Interviewer: An arginine juts from a strand of the target, with two more close by. The protein is the C-terminal domain of bacterial CinA type S, paired here with a 65-residue minibinder.

The target reads: MDPRLDAEALAGVIGTDFQARTRRLLHQLSGTGRMLATAESCTGGLLASLFTDIPGASHVLDRGLVVYSLRAKQDLLGVPEEMLETHGAVSKPVAVAMAEALVRQDGPDIGVSITGYADTGPEPGLVHMAVAHAGGDTVHRVRRFGTVGRGAVRLRTLSAALDLLEETL

The starting binder reads: SKEAEFLKSLYKNNPAFRAFVEKHYDGLDQMTDAQFVQVLKDAFEDYVDLLKFKGLEKELEEILS

Predicted structure:
Amino acid sequence: MDPRLDAEALAGVIGTDFQARTRRLLHQLSGTGRMLATAESCTGGLLASLFTDIPGASHVLDRGLVVYSLRAKQDLLGVPEEMLETHGAVSKPVAVAMAEALVRQDGPDIGVSITGYADTGPEPGLVHMAVAHAGGDTVHRVRRFGTVGRGAVRLRTLSAALDLLEETL
Amino acid sequence: SKEAEFLKSLYKNNPAFRAFVEKHYDGLDQMTDAQFVQVLKDAFEDYVDLLKFKGLEKELEEILS
């Protein structure tokens, strides 16, 4: 066994529960012909990676965006500069705007957004997320995980995002 | 505060809200009072949003009254 793979491997960080939950969500979306897009900050693409790890993801996952800077949120998702200035990037209005931007046109049916502080910032462990549905309502969720470490915040955020998807599909 | 008292009463007396909180948060009995109140504030907002999304008007009226 290669110690580098064991210490750094995705399997050592992401448990089988995430894979099982993601597979069920993927099958549900595929069975109804719906497409998903993600916009992630603190999770760095891990949510999208959960889906791409499952065979058949190309029928369900349209795109995954990592929008780590304020400028990226504006450029790629059209989040208004005034909104970022007024509320900050880690906020309900911004999470909602990010998710709704994903579903704005003849694109994916569902958009999932994550914006949070994993390790540094004014409130480490504060994460906002949202799920937008084309032609429907957007549901927001906030979590305050505290100073539990970057990895723990990222994993707990993935679980909360899957919770939100499970509850709104 | 009045909000904290309302939320604690809701948690105590509304089984659906309590189940929602307990599903999404671990270690409730290990929290300080301030941490628990913050959990209830967040959970209340989340639960209201979910009820609105699902169109559950009776349940929404019960927790907002």
């Amino acid at each position: 066994m290669d110690p580098r793979l064991d210490a750094e491997a995705l399997a050592g960080v992401i448990g089988t529960d995430f894979q099982a939950r993601t597979r069920r969500l993927l099958h549900q979306l595929s069975g109804t012909g719906r497409m998903l897009a993600t916009a992630e900050s603190c999770t760095g693409g891990l949510l999208a990676s959960l889906f791409t790890d499952i065979p058949g993801a190309s029928h369900v996952l349209d795109r995954g965006l990592v929008v780590y800077s304020l400028r990226a949120k504006q450029d790629l998702l059209g989040v208004p500069e005034e909104m970022l200035e007024t509320h900050g990037a880690v906020s309900k209005p911004v999470a909602v705007a990010m998710a709704e931007a994903l579903v704005r046109q003849d694109g994916p049916d569902i958009g999932v957004s994550i914006t949070g502080y994993a390790d540094t910032g004014p409130e480490p462990g504060l994460v906002h997320m949202a799920v937008a549905h084309a032609g429907g309502d957007t549901v927001h969720r906030v979590r305050r995980f505290g100073t539990v470490g970057r990895g723990a915040v990222r994993l707990r955020t993935l679980s909360a995002a899957l919770d939100l998807l499970e509850e709104t599909l | 505060s009045k909000e904290a008292e309302f939320l604690k009463s809701l948690y105590k007396n509304n089984p659906a809200f309590r189940a929602f909180v307990e599903k999404h948060y671990d270690g409730l009995d290990q929290m300080t009072d301030a941490q628990f109140v913050q959990v209830l504030k967040d959970a209340f907002e989340d639960y209201v949003d979910l009820l609105k999304f699902k169109g559950l008007e009776k349940e929404l009226e019960e927790i907002l009254s």

How do they meet?

Designer: Every structure and binding outcome here is computed, not measured. That arginine is the target's R144, and its neighbours are R141 and R143. The binder's third helix lies along their strand, with D42 facing R144 and D46 facing the other two. The binder's E45 and D49 reach the target's K92, while its second helix meets the target's D163 and E167. Each round makes swaps in the template, the best binder so far.

Interviewer: Good or bad for predicted binding: D49E?

Designer: Good, and it becomes the template. This third-helix residue keeps its salt bridge to the target's K92, and now also rests against V139 and H140 and hydrogen-bonds to the H140 backbone. Glutamate's extra carbon probably lets one acid reach both lysine and strand.

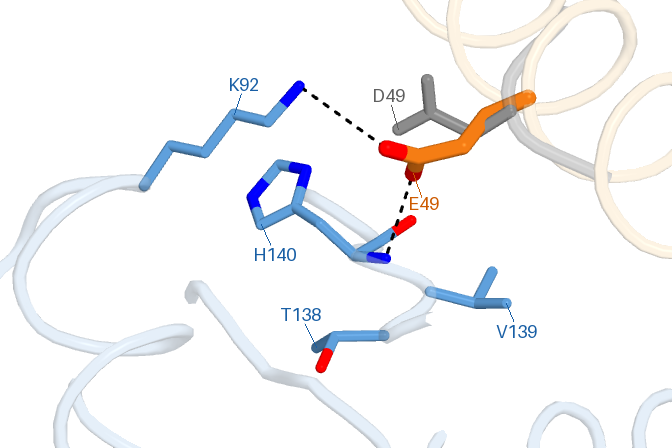
D49E beside the target's K92, V139 and H140, with the old side chain gray, the new one orange and target residues blue. Each close-up shows one of several predicted models, with close polar atoms joined by dashes; only those that persist from model to model count as bonds in the text.

Interviewer: How would D46Q/F53N change engagement with the target?

Designer: It greatly weakens predicted engagement, leaving no reliable pose. D46 loses the charge that pairs with the target's R141 and R143. Further along the helix, F53 loses the ring covering the target's H133, D137, V139 and T168. Either change could be responsible.

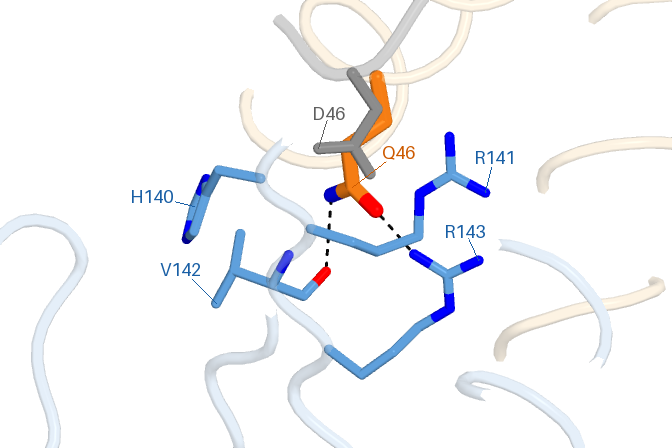
D46Q near the target's R141, V142 and R143.

Interviewer: Is D42R/K54N worse at binding than the template?

Designer: Yes, far worse in the prediction, with no settled placement. The template's K54 only grazes the target's E167, whereas D42 sits against V142 and forms a salt bridge with R144. I suspect repulsion between facing arginines, though the swaps aren't separated.

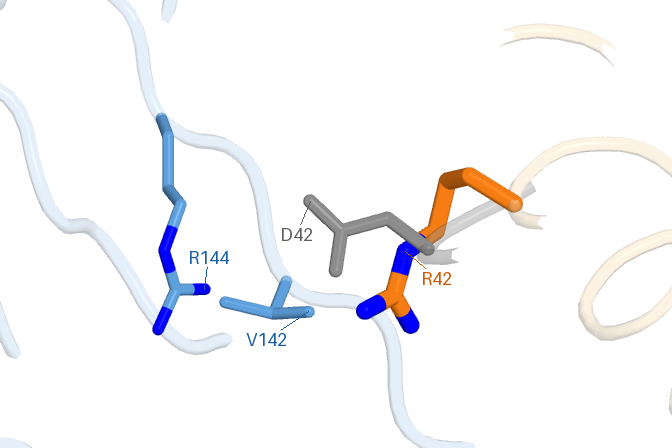
D42R with the target's V142 and R144.

Interviewer: Predict the consequence of F20P/D42S/E45M for engagement.

Designer: Probably much weaker engagement, and the model can't place the binder confidently. The acids paired with the target's R144 and K92 both go. F20 only brushes the target, but proline there may also distort the binder's second helix.

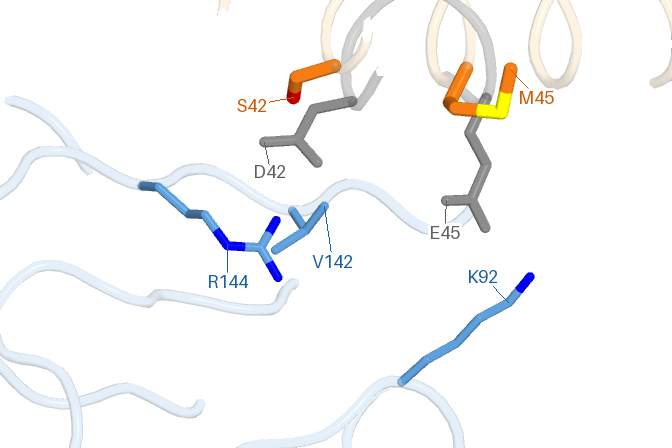
D42S and E45M near the target's K92, V142 and R144.

Interviewer: Briefly, what is the expected effect of Y25Q/D42E/D46E?

Designer: It's expected to diminish binding. Both longer acids still pair with target arginines, but position 46 loses its R141 salt bridge while gaining a hydrogen bond to the V142 backbone. In the binder's loop, Q25 only skims R143, where tyrosine packs. The binder's H24 gains contact with R143, but Q38 leaves R144 and E49 packs less against H140. Preserving charge doesn't seem to preserve fit.

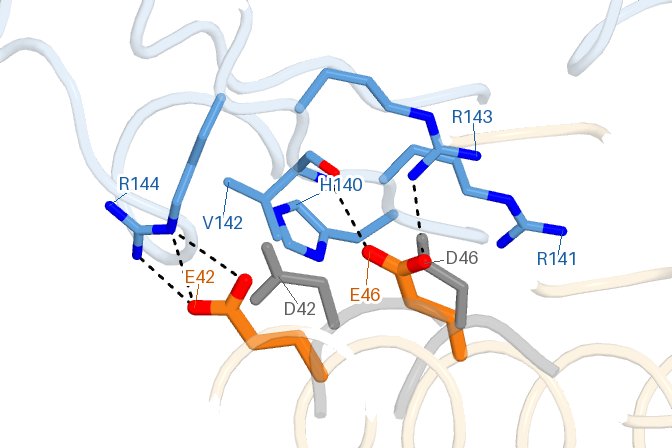
D42E and D46E along the target's strand from H140 to R144.

Interviewer: And D42E alone, good or bad?

Designer: Very bad for predicted binding. Glutamate hardly reaches the target's R144, losing the salt bridge and the V142 contact. The binder's Q38 also leaves R144, and E49 loses its salt bridge to K92. Aspartate's shorter reach seems to matter, although glutamate fares less badly alongside the previous round's other swaps.

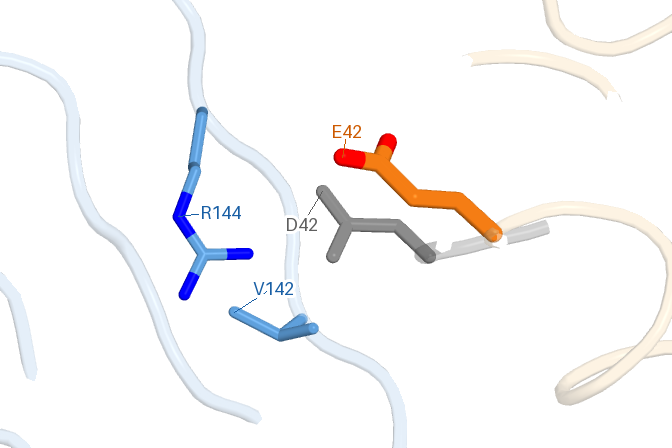
D42E beside the target's V142 and R144.

Interviewer: What would L50Y do to engagement?

Designer: It sharply weakens modelled engagement, and no dependable pose emerges. The template's L50, in the third helix, lies against the target's E167. Tyrosine's long, rigid ring may simply not fit that space.

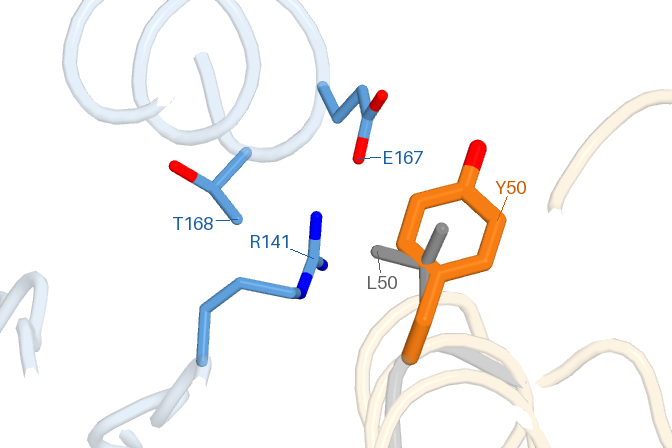
L50Y near the target's R141, E167 and T168.

Interviewer: Does D42V/D46V bind worse than the template?

Designer: Yes, it's predicted to be far worse, without a convincing pose. Valine can offer neither salt bridges nor side-chain hydrogen bonds to the target's R141, R143 and R144. It also favors helices poorly, which may contribute.

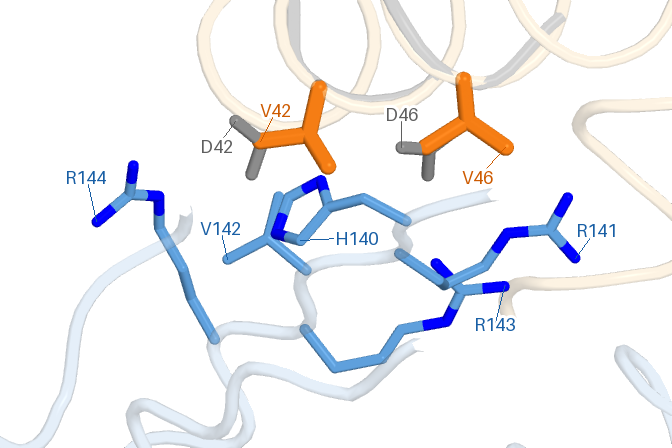
D42V and D46V laid onto the earlier design's pose, near the target's R141 to R144.

Interviewer: What do you predict for Q38I/E49D/L50F?

Designer: Probably far weaker engagement, with the placement uncertain. The swaps remove the amide lying against the target's R144, undo the longer reach to H140, and put a ring by E167. The starting binder docks with D49, so that reversal alone is unlikely to explain it. Crowding at 50 would fit the tyrosine result, but isn't isolated.

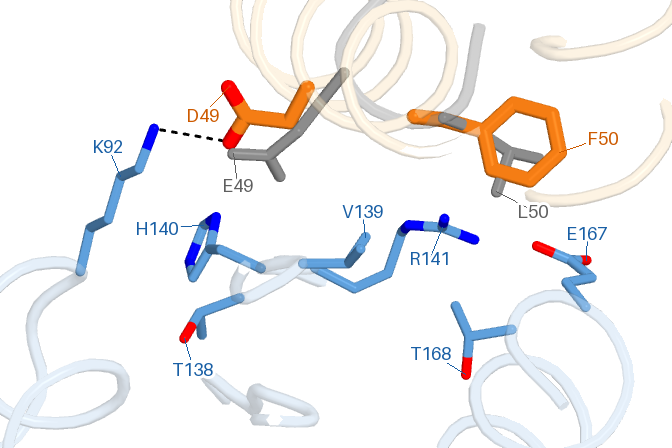
E49D and L50F near the target's K92, H140, R141 and E167.

Interviewer: In short, what should we expect from D42S/E49N?

Designer: Greatly diminished binding is expected, and no pose is trustworthy. Serine and asparagine can hydrogen-bond, but neither supplies the negative charge that the template presents to the target's R144 and K92.

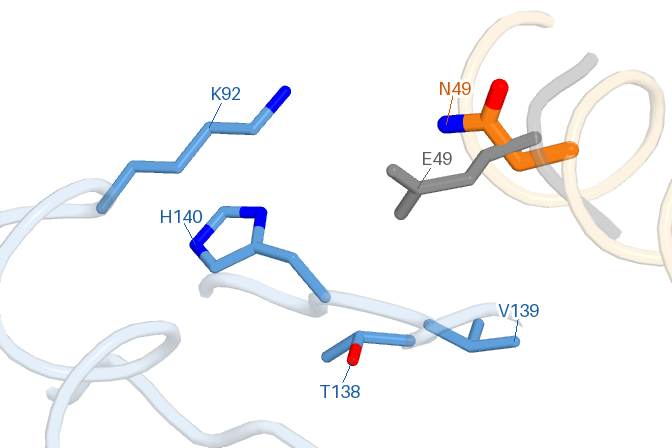
E49N with the target's K92, V139 and H140.

Interviewer: Is H24N/E49V good or bad for binding?

Designer: Very bad, by the prediction, which finds no clear docking arrangement. The second helix's H24 rests on the target's D163 and hydrogen-bonds to E167, while E49 holds K92 and H140. Disturbing both helices' contacts together may be too much.

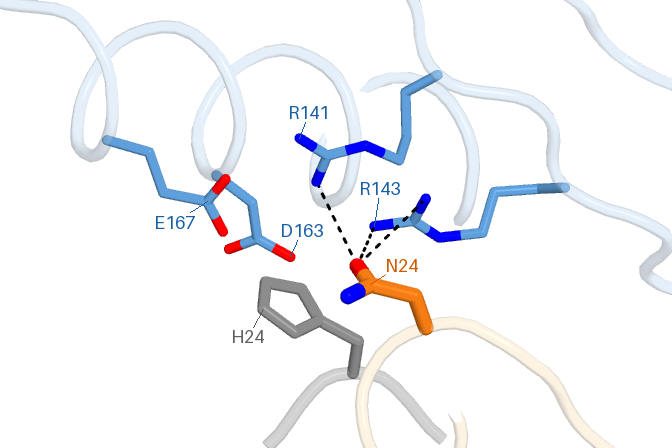
H24N near the target's R143, D163 and E167.

Interviewer: How would engagement respond to E45N/E49P/F53Y?

Designer: It weakens greatly in the model, with no credible pose. Both acids facing the target's K92 disappear, proline interrupts the third helix's hydrogen bonding, and the ring over the target's V139 gains a hydroxyl. That says little about tyrosine alone.

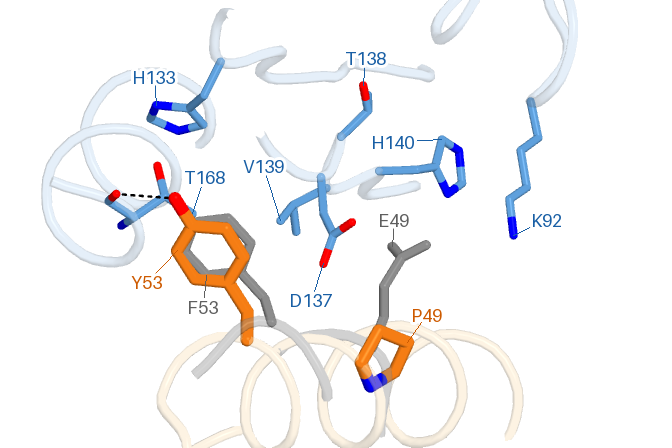
E49P and F53Y near the target's K92, H133, D137, V139 and T168.

Interviewer: Is D42H/E45Q/D46S a worse binder than the template?

Designer: Yes, much worse as computed, and its position is unresolved. These swaps strip the third helix of acids facing the target's R144, K92, R141 and R143. Polarity alone apparently can't replace them all.

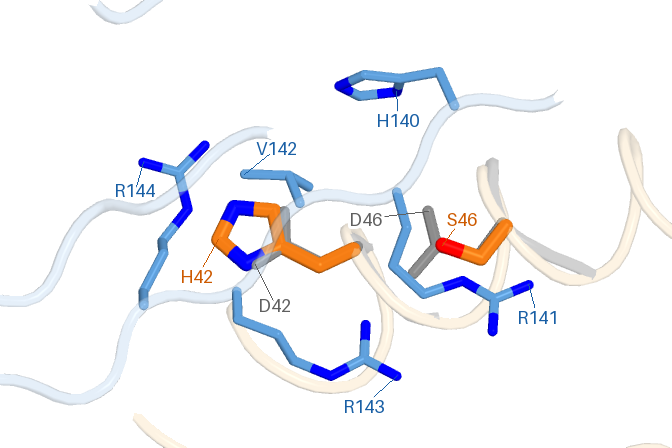
D42H and D46S laid onto the earlier design's pose, beside the target's R141 to R144.

Interviewer: Your prediction for H24D/E49H?

Designer: Probably weaker engagement. D24 finds a salt bridge with the target's R143 and touches F145 and A160, but sits near the like-charged D163. The binder's K23, Y25 and D26 gain contacts with the target's D163, R144 backbone and R156, respectively. Meanwhile H49 just brushes the strand and loses K92. The binder seems to shift, and its new contacts don't compensate.

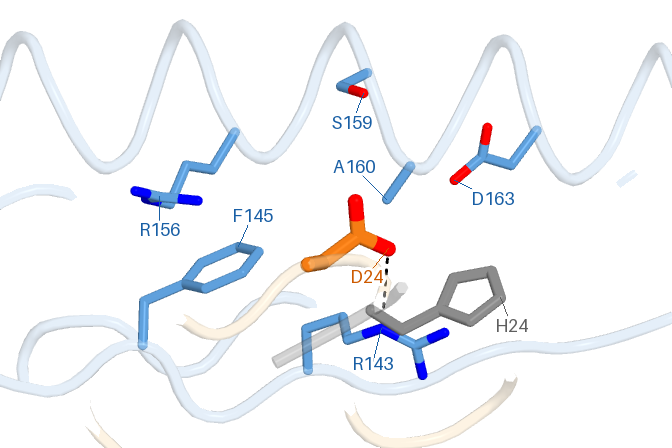
H24D with the old binder laid onto the new pose, near the target's R143, F145, A160 and D163.

Interviewer: A short answer on Y25F/E45I/E49V: what effect is expected?

Designer: It's expected to reduce binding. F25 still lies against the target's R143, so that contact needs no hydroxyl. But I45 makes no lasting contact, V49 only grazes V139, and the binder's D42 slips off V142. Losing both salt bridges to K92 is a plausible cause.

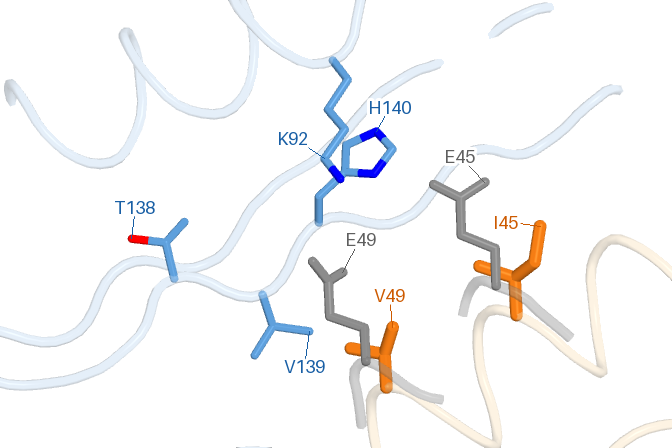
E45I and E49V near the target's K92, V139 and H140.

Interviewer: F20I/D46N: good or bad?

Designer: Good for predicted binding, and both swaps enter the template. N46 gives up the salt bridges to the target's R141 and R143, but stays against R141 and hydrogen-bonds to the V142 backbone. I20 loses phenylalanine's faint target contacts, and the binder's E49 leaves V139. A short amide may suit the strand's edge, though E46 makes a backbone bond too in a poorer design, and neither swap is isolated here.

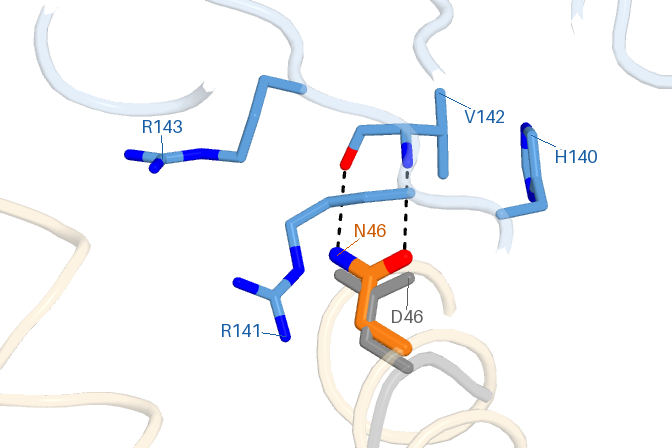
D46N beside the target's R141, V142 and R143.

Interviewer: How would K23N/Y25F/D42Y alter engagement?

Designer: Predicted engagement falls steeply, leaving no reliable placement. In this template, K23 and Y25 touch the target only lightly. D42 still pairs with the target's R144, so a bulky, uncharged ring there is my main suspect.

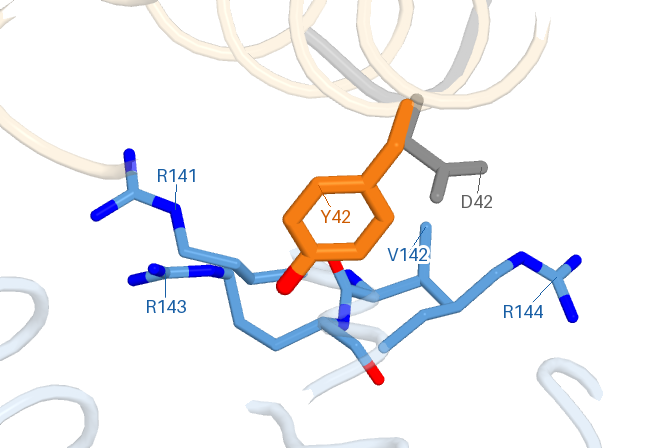
D42Y laid onto the earlier design's pose, near the target's V142 and R144.

Interviewer: Is P15A/I20F/E57N worse than the template?

Designer: No, it's predicted to bind better, and becomes the template. The restored F20 now packs against the target's R141, where isoleucine has no steady contact. Position 15 in the second helix and 57 in the fourth have no sustained target contact before or after, so contacts can't explain any contribution from them. The credit can't be divided.

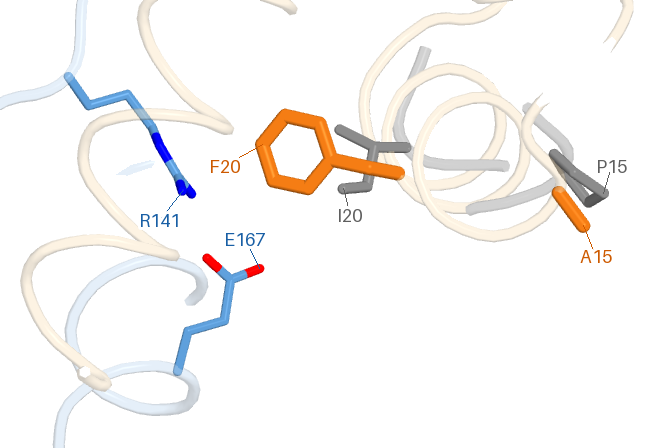
I20F and P15A, with the target's R141 and E167.

Interviewer: Predict what K54G does to engagement.

Designer: Probably weaker engagement. In this template, K54 hydrogen-bonds to the backbone of the target's E167. Glycine loses that contact and may also loosen the end of the third helix.

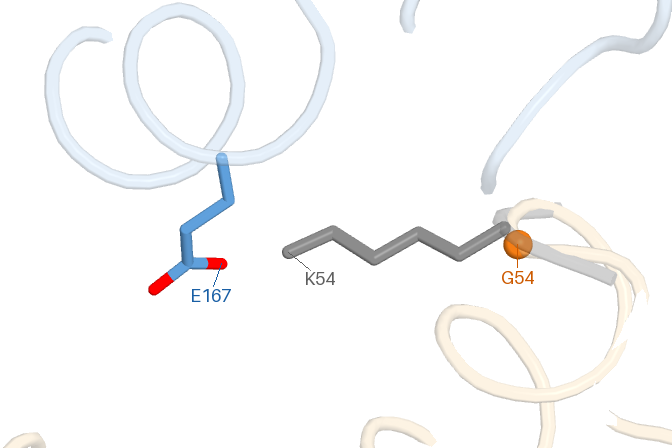
K54G beside the target's E167.

Interviewer: Which design is best overall?

Designer: The template carrying P15A/D46N/D49E/E57N. It's predicted to bind far better than the start, with a confidently modelled interface.

Its sequence is: SKEAEFLKSLYKNNAAFRAFVEKHYDGLDQMTDAQFVQVLKDAFENYVELLKFKGLNKELEEILS

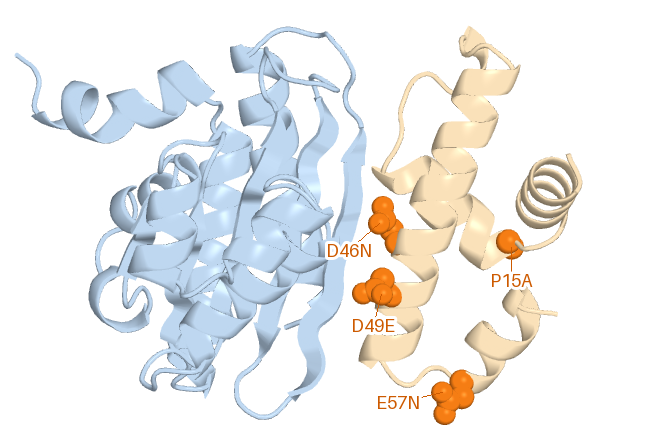
The final complex, with the target pale blue, the binder pale orange and side chains differing from the start as orange spheres.

Interviewer: What does this target want from a binder?

Designer: The predictions favor a helix with precisely sized polar side chains along the target's strand. Aspartate at 42 pairs with R144, and every variant replacing it fares worse. Glutamate at 49 reaches both K92 and the H140 backbone. Asparagine at 46 meets the V142 backbone, so not every arginine needs an opposing acid. Single swaps also support leucine at 50 and lysine at 54, both beside the target's E167.

With less direct evidence, the predictions favor keeping the binder's F53 over the target's V139 patch, F20 against R141, Y25 against R143, Q38 against R144, and K23 and H24 by E167. They argue against lengthening or neutralizing position 42, putting rings at 50, introducing prolines into the contacting helices, or removing several of the third helix's acids at once.